A binder for this site on the DUF3168 domain-containing protein from Lacrimispora must cover a chemically mixed surface, where aromatic and aliphatic side chains lie beside acidic and basic ones. Covering the nonpolar groups is generally favorable, while burying a charge without a partner is costly. All structures here, and all gains or losses in binding, are computed rather than measured.

Target sequence: MDIETLIKTTLDIPVIDLSEPLLFPCATWYKSMEDTELSGNGKETEASETYEIDIWCQERELASSYASSLKQAIALLTYCTASQIMISYDNNGKVWRANLNFKYIKEE

Starting binder: GNSREIMIIEKGNLRFEVTGAGLVVDGEYQDMVLVRAFYRDDDGEDWQRVKRFFAKVDDEDDFTEDDIRDDIDEAIEEIKEMIN

Co-folded model of the target and the binder:
């Protein structure tokens, strides 16, 4: 799944790898392939990926608006679970964080 | 994506994934780490995301667990309150 393109086309904000300095507003993301879906007979039949997206904004309402827009875009995708939004403030970063997470079930 | 190495700290039912992170705050570069905290009830269960935060370090490219021990200890207490 091309998560970077999804974020860029939905929000029009930079998607930054953590090896680069973060400038706000921006998005960062993580992918995991550790989750395994079980079949009805208890055997592993599909692999899923968990995507976590952090939207970093200096204003809370902007973070919330970006998160809602991205949640709506994810909801239109096939093979994606509903995403969950959590919003919090990071005192050291002086920044609001809107976290989204969802699973993508690989077709093969 | 994250192309940096991840430091892993496991303490019982808690797992911390720590990555160097540079921030530009008020026009100034800040060396930090991004800490992602996870919890599970038992070894057979999946890790659940419970907290994430920035912590200050002297060098985002060269830090140890001791450099963030106070931040980790504080996070542990906060997570225990959340779970109970």
């Amino acid at each position: 799944m091309d998560i970077e393109t999804l974020i860029k086309t939905t929000l029009d904000i930079p998607v930054i790898d953590l090896s680069e300095p973060l400038l706000f507003p921006c998005a960062t993301w993580y992918k995991s392939m550790e989750d395994t879906e079980l079949s009805g007979n208890g055997k592993e039949t599909e692999a899923s990926e968990t995507y976590e997206i952090d939207i970093w904004c200096q204003e809370r309402e902007l973070a919330s608006s970006y998160a809602s827009s991205l949640k709506q875009a994810i909801a239109l995708l096939t093979y994606c679970t509903a995403s969950q939004i959590m919003i919090s403030y990071d005192n050291n970063g002086k920044v609001w964080r809107a976290n989204l997470n969802f699973k993508y079930i690989k077709e093969e | 994506g994250n192309s940096r190495e991840i430091m892993i700290i496991e303490k019982g039912n808690l797992r911390f994934e720590v990555t160097g992170a540079g921030l530009v705050v008020d026009g100034e570069y800040q060396d930090m780490v991004l800490v992602r905290a996870f919890y599970r009830d038992d070894d057979g269960e999946d890790w659940q995301r419970v907290k994430r935060f920035f912590a200050k370090v002297d060098d985002e490219d060269d830090f140890t667990e001791d450099d963030i021990r106070d931040d980790i200890d504080e996070a542990i207490e906060e997570i225990k309150e959340m779970i109970n």

Each trial mutates the parent sequence, meaning the best design so far, and is compared with it.

## Trial 1: N2V

What N2V does to predicted binding is reduce it sharply. Asn2, in the binder's N-terminal loop, rests against target Leu18 and Tyr30. Valine is nonpolar and branches close to the backbone, which may suit this loop poorly, but the variant has no reliable pose to inspect.

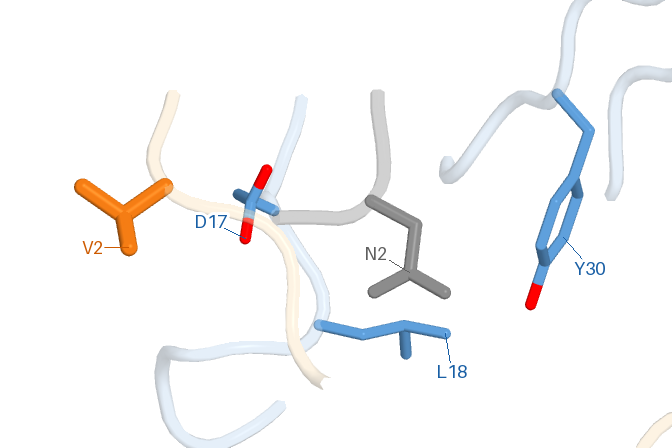
N2V overlaid on the parent pose near target Asp17, Leu18 and Tyr30, with the old side chain gray, the new one orange and target residues blue. Here and below, any dashes link polar atoms that lie close in one sampled model; some don't hold up in repeat predictions, and the text doesn't count them.

## Trial 2: R4K+D26K

In this model, R4K+D26K appears to leave the binder much worse at binding. In the parent, loop residue Arg4 hydrogen-bonds to the backbone of target Leu18 and lies against Leu18 and Ser19, while binder Asp26 pairs with target Lys94. Lysine shortens the first side chain and reverses the charge of the second. No dependable pose emerges, and the effects cannot be separated.

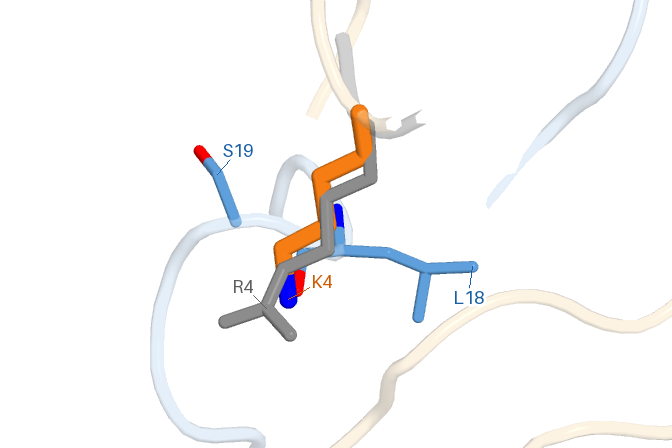
R4K overlaid on the parent pose beside target Leu18 and Ser19.

## Trial 3: N2L+R4F

With N2L+R4F, predicted binding goes down steeply. Both loop positions flank target Leu18 and become hydrophobic, giving up their side-chain hydrogen-bonding groups. The complex is too uncertain to show which change matters.

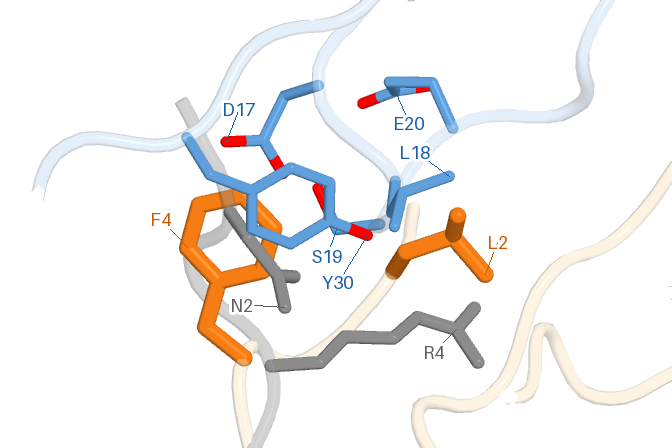
N2L+R4F overlaid on the parent pose near target Asp17, Leu18, Ser19, Glu20 and Tyr30.

## Trial 4: G22I

G22I does essentially nothing to predicted binding. Gly22, on the binder's second strand, forms a backbone hydrogen bond with target Leu22. Isoleucine keeps it and adds contact with target Pro21, evidently too little to matter. The parent is retained.

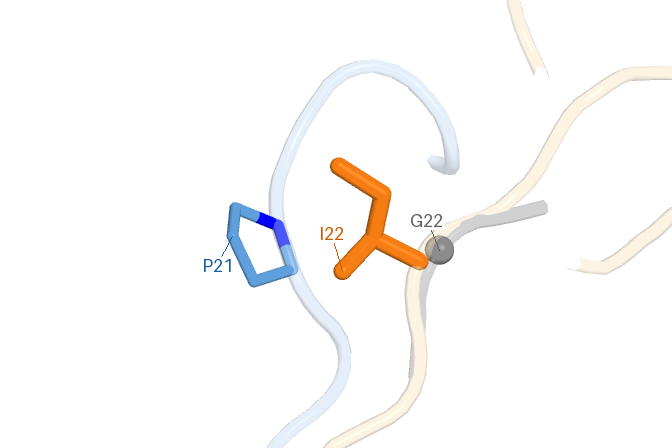
G22I beside target Pro21.

## Trial 5: R36M

R36M appears to make the modelled binder far weaker. Arg36, on the third strand, lies against target Tyr30 and forms a salt bridge with target Glu52. Methionine cannot replace that charge pairing, a plausible cause, although the variant's placement is unresolved.

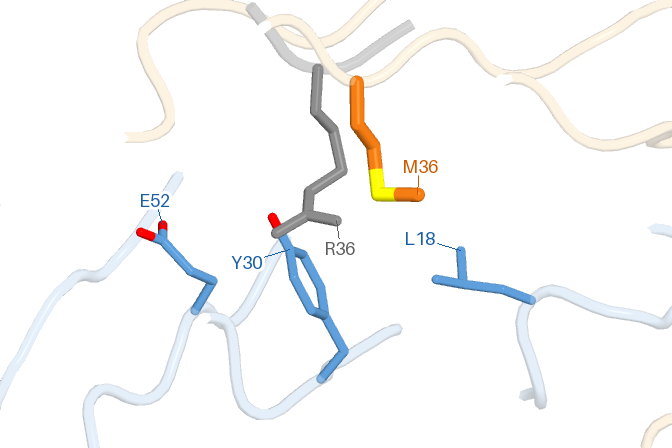
R36M near target Leu18, Tyr30 and Glu52.

## Trial 6: G1L

With G1L, expected binding falls a long way. The binder's terminal Gly1 only grazes target Ile16, Asp17, Leu18 and Trp29. A side chain may crowd this spot or restrict the backbone, but there is no trustworthy pose to confirm either idea.

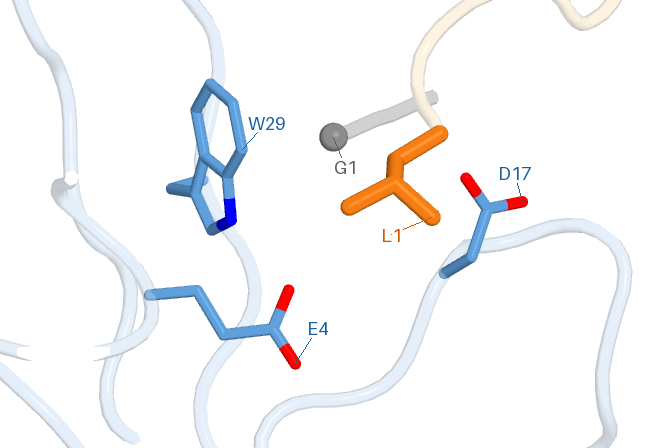
G1L overlaid on the parent pose near target Glu4, Asp17 and Trp29.

## Trial 7: L34E+R49Q

The effect of L34E+R49Q on predicted binding is a large reduction. Binder Leu34, on the third strand, contacts target Trp56. Arg49, on the fourth, pairs with target Glu52 and touches Asn101. The variant puts a charge at a nonpolar contact and removes a salt bridge. It yields no credible pose, and either mutation could be responsible.

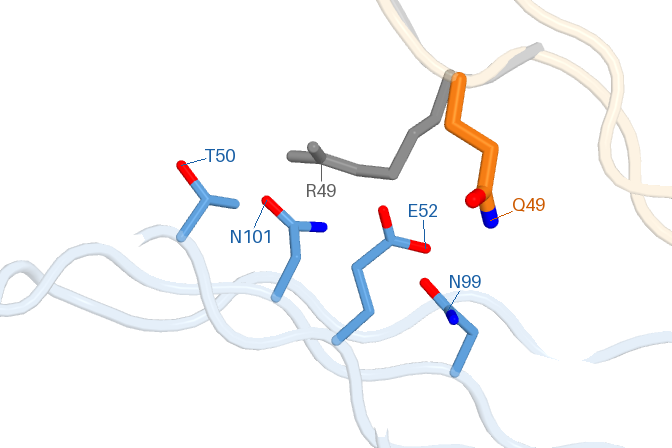
R49Q overlaid on the parent pose near target Thr50, Glu52, Asn99 and Asn101.

## Trial 8: R4N

In this model, R4N leaves the binder much worse at binding, with no well-defined pose. Asparagine is polar but probably too short to reproduce the way Arg4 both covers target Leu18 and Ser19 and reaches the Leu18 backbone.

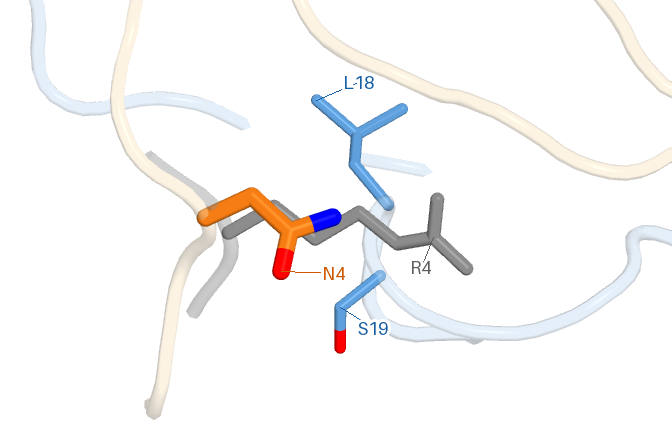
R4N beside target Leu18 and Ser19.

## Trial 9: N2H

With N2H, predicted binding goes down. Histidine makes no lasting contact where Asn2 met target Leu18 and Tyr30. Binder Arg4 gains a hydrogen bond to the target Ser19 backbone, but binder Ser3 loses its bonds to target Asp17, suggesting that the loop shifts.

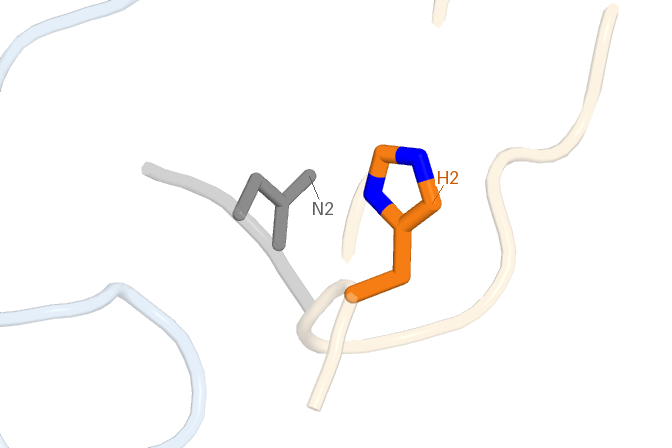
N2H with the parent binder overlaid on the new pose, where no target residue is close enough to be drawn.

## Trial 10: G22Q+V25I

What G22Q+V25I does to predicted binding is improve it. On the second strand, Gln22 keeps the backbone bond to target Leu22, and Ile25 meets target Gly93 where Val25 met Lys94. Binder Arg4 gains a bond to the target Ser19 backbone, while the salt bridge from binder Asp26 to target Lys94 disappears. The larger isoleucine may fit well against glycine, but neither mutation can be credited alone. Both enter the parent sequence.

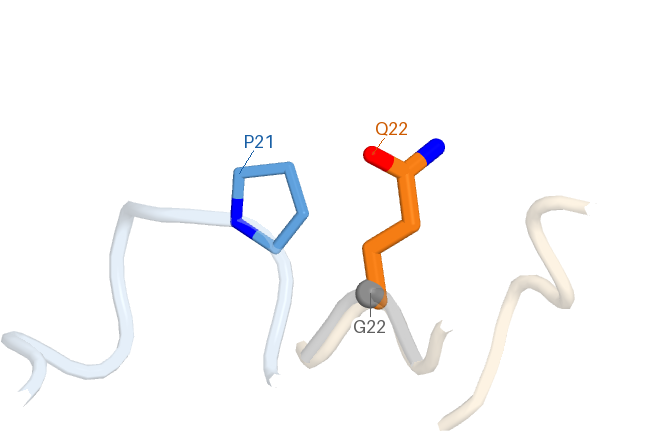
G22Q beside target Pro21.

## Trial 11: K56Y

K56Y appears to leave the modelled binder no better or worse. Lys56, on the fourth strand, touches target Asn92. Tyrosine keeps that contact and adds a hydrogen bond to the Asn92 backbone, perhaps worth little in competition with water. It is not adopted.

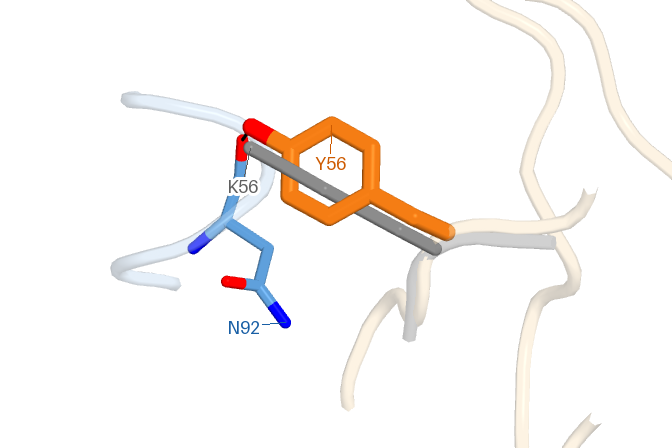
K56Y beside target Asn92.

## Trial 12: Q22W

With Q22W, predicted binding stays put. Tryptophan preserves the backbone bond to target Leu22 and reaches Pro21, while hydrogen bonds elsewhere are exchanged. As with isoleucine, covering Pro21 brings no net gain, and Gln22 remains.

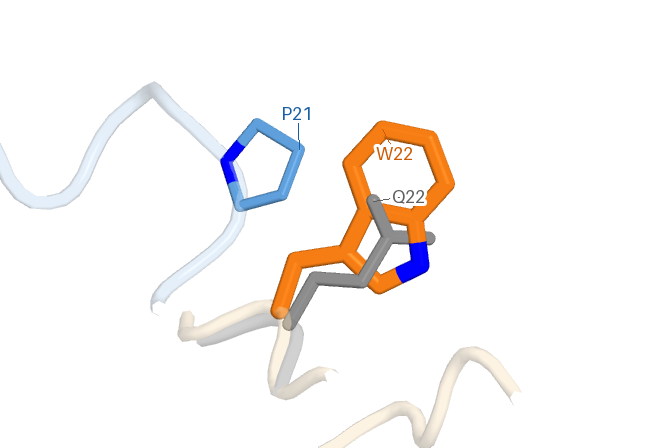
Q22W beside target Pro21.

## Trial 13: G1Y

G1Y reduces predicted binding. Where glycine only brushed the target, tyrosine lies against target Trp29 and bonds to it backbone to backbone. These contacts do not explain the loss, though both larger residues tried here fare worse than glycine.

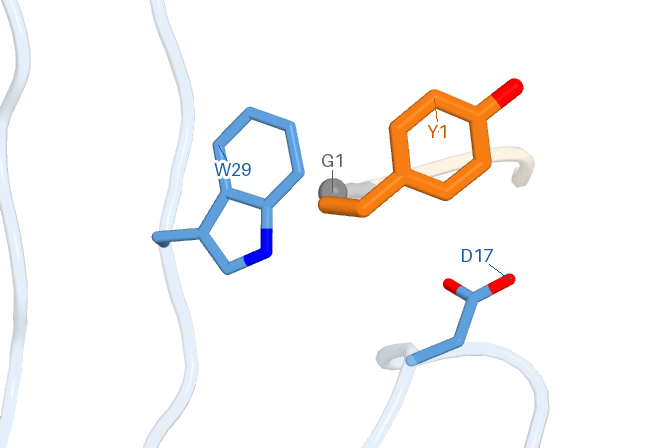
G1Y near target Asp17 and Trp29.

## Trial 14: R49Y

In this model, R49Y appears to leave the binder worse at binding. Tyrosine still touches target Glu52 but lacks arginine's hydrogen bonds to target Asn99 and Asn101. Binder Asn2 and Ser3 also lose contacts with target Leu18 and Asp17, so the rigid ring may disturb the wider fit.

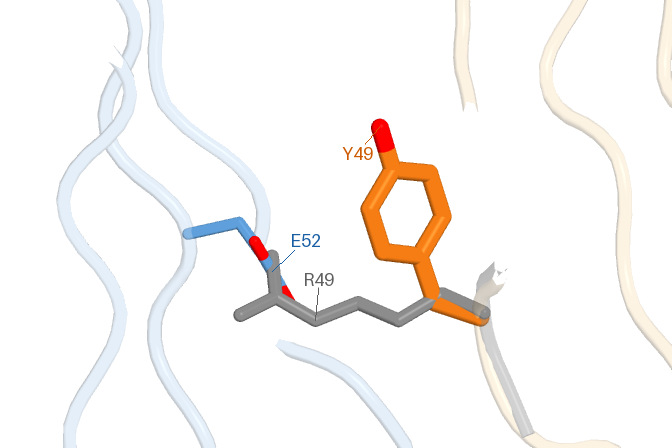
R49Y beside target Glu52, with the parent binder overlaid on the new pose.

## Trial 15: R4S+K56Y

With R4S+K56Y, expected binding drops. Serine keeps none of the contacts of Arg4 with target Leu18 and Ser19, and binder Asn2 and Ser3 lose contacts too. Tyr56 bonds to target Asn92 as before. Because K56Y alone is neutral in this parent, R4S is the likely cause.

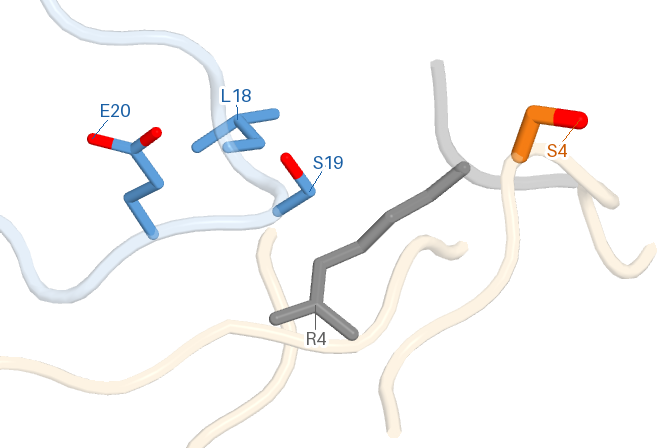
R4S near target Leu18, Ser19 and Glu20.

## Trial 16: R4I

What R4I does to predicted binding is lower it. Isoleucine still touches target Leu18 but cannot hydrogen-bond to the Leu18 and Ser19 backbone, and binder Ser3 again releases target Asp17. Position 4 seems to need arginine's combination of reach and hydrogen-bond donors.

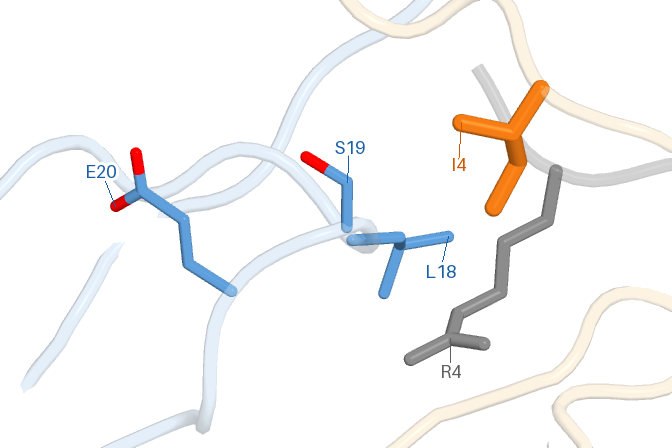
R4I near target Leu18, Ser19 and Glu20.

## Trial 17: R52A

R52A appears to make the modelled binder better at binding. Arg52, on the fourth strand, forms salt bridges with target Glu52 and Asp54 but also lies against target Arg97. Alanine gives up those bridges and only skims target Asp90 and Arg97, while binder Phe54 gains contact with target Leu22. Removing bulk and positive charge beside Arg97 may let the surfaces settle together. R52A is carried forward.

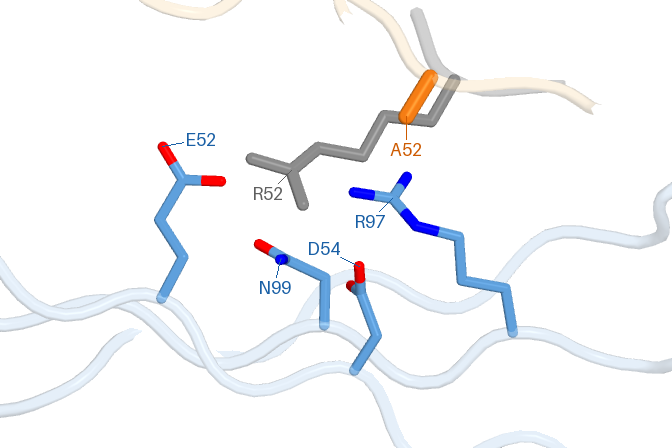
R52A near target Glu52, Asp54, Arg97 and Asn99.

## Trial 18: R49M

With R49M, predicted binding goes up. In this parent, Arg49 pairs with target Glu52 and bonds to Asn99, but sits near the like-charged Arg97. Methionine removes that repulsion and lies against target Tyr30 and Glu52. Binder Glu17 and Phe38 also engage Tyr30, while the first three binder residues lose backbone bonds. A flexible nonpolar chain may fit where tyrosine does not, although that comparison spans different parents. R49M is kept.

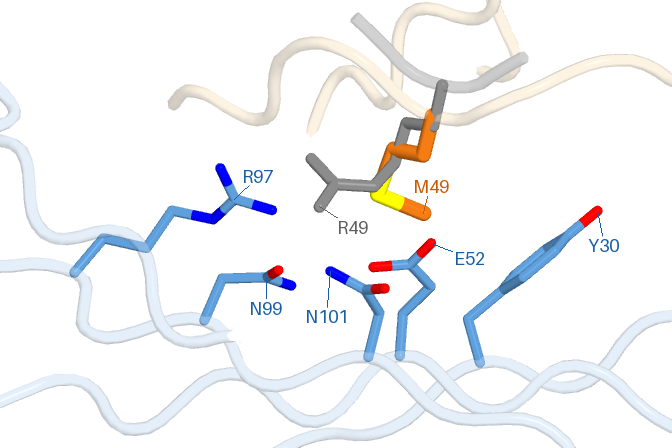
R49M near target Tyr30, Glu52, Arg97, Asn99 and Asn101.

## What the predictions favor

The best design carries G22Q+V25I+R49M+R52A. It is predicted to bind far better than the starting binder, with a confidently modelled interface.

Final binder: GNSREIMIIEKGNLRFEVTGAQLVIDGEYQDMVLVRAFYRDDDGEDWQMVKAFFAKVDDEDDFTEDDIRDDIDEAIEEIKEMIN

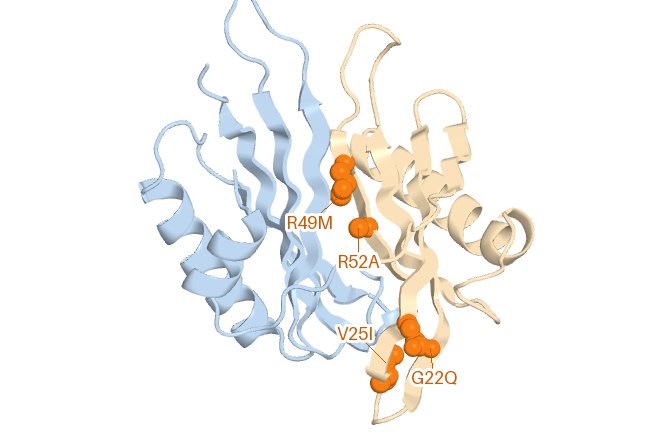
The final complex, with the target pale blue, the binder pale orange and side chains that differ from the start shown as orange spheres.

The predictions favor a binder whose second strand bonds to the backbone of target Leu22 through positions 22 and 24, with a tolerant side-chain site at 22. Hydrophobic residues carry much of the rest: binder Leu23 meets target Leu22 and Phe24, Ile25 meets Gly93, and Leu34 and Phe54 meet Trp56. Binder Glu17, Arg36, Phe38 and Met49 surround target Tyr30.

Near target Arg97, the preferred side chains are uncharged, small at binder position 52 and flexible at 49, even at the cost of salt bridges. That preference does not extend to binder Arg36 or Arg4, which are best retained. Larger residues at position 1 and replacements for Asn2 are also disfavored, although both were tested only before their contacts faded. Extra contact with target Pro21 or Asn92 offers no predicted benefit by itself.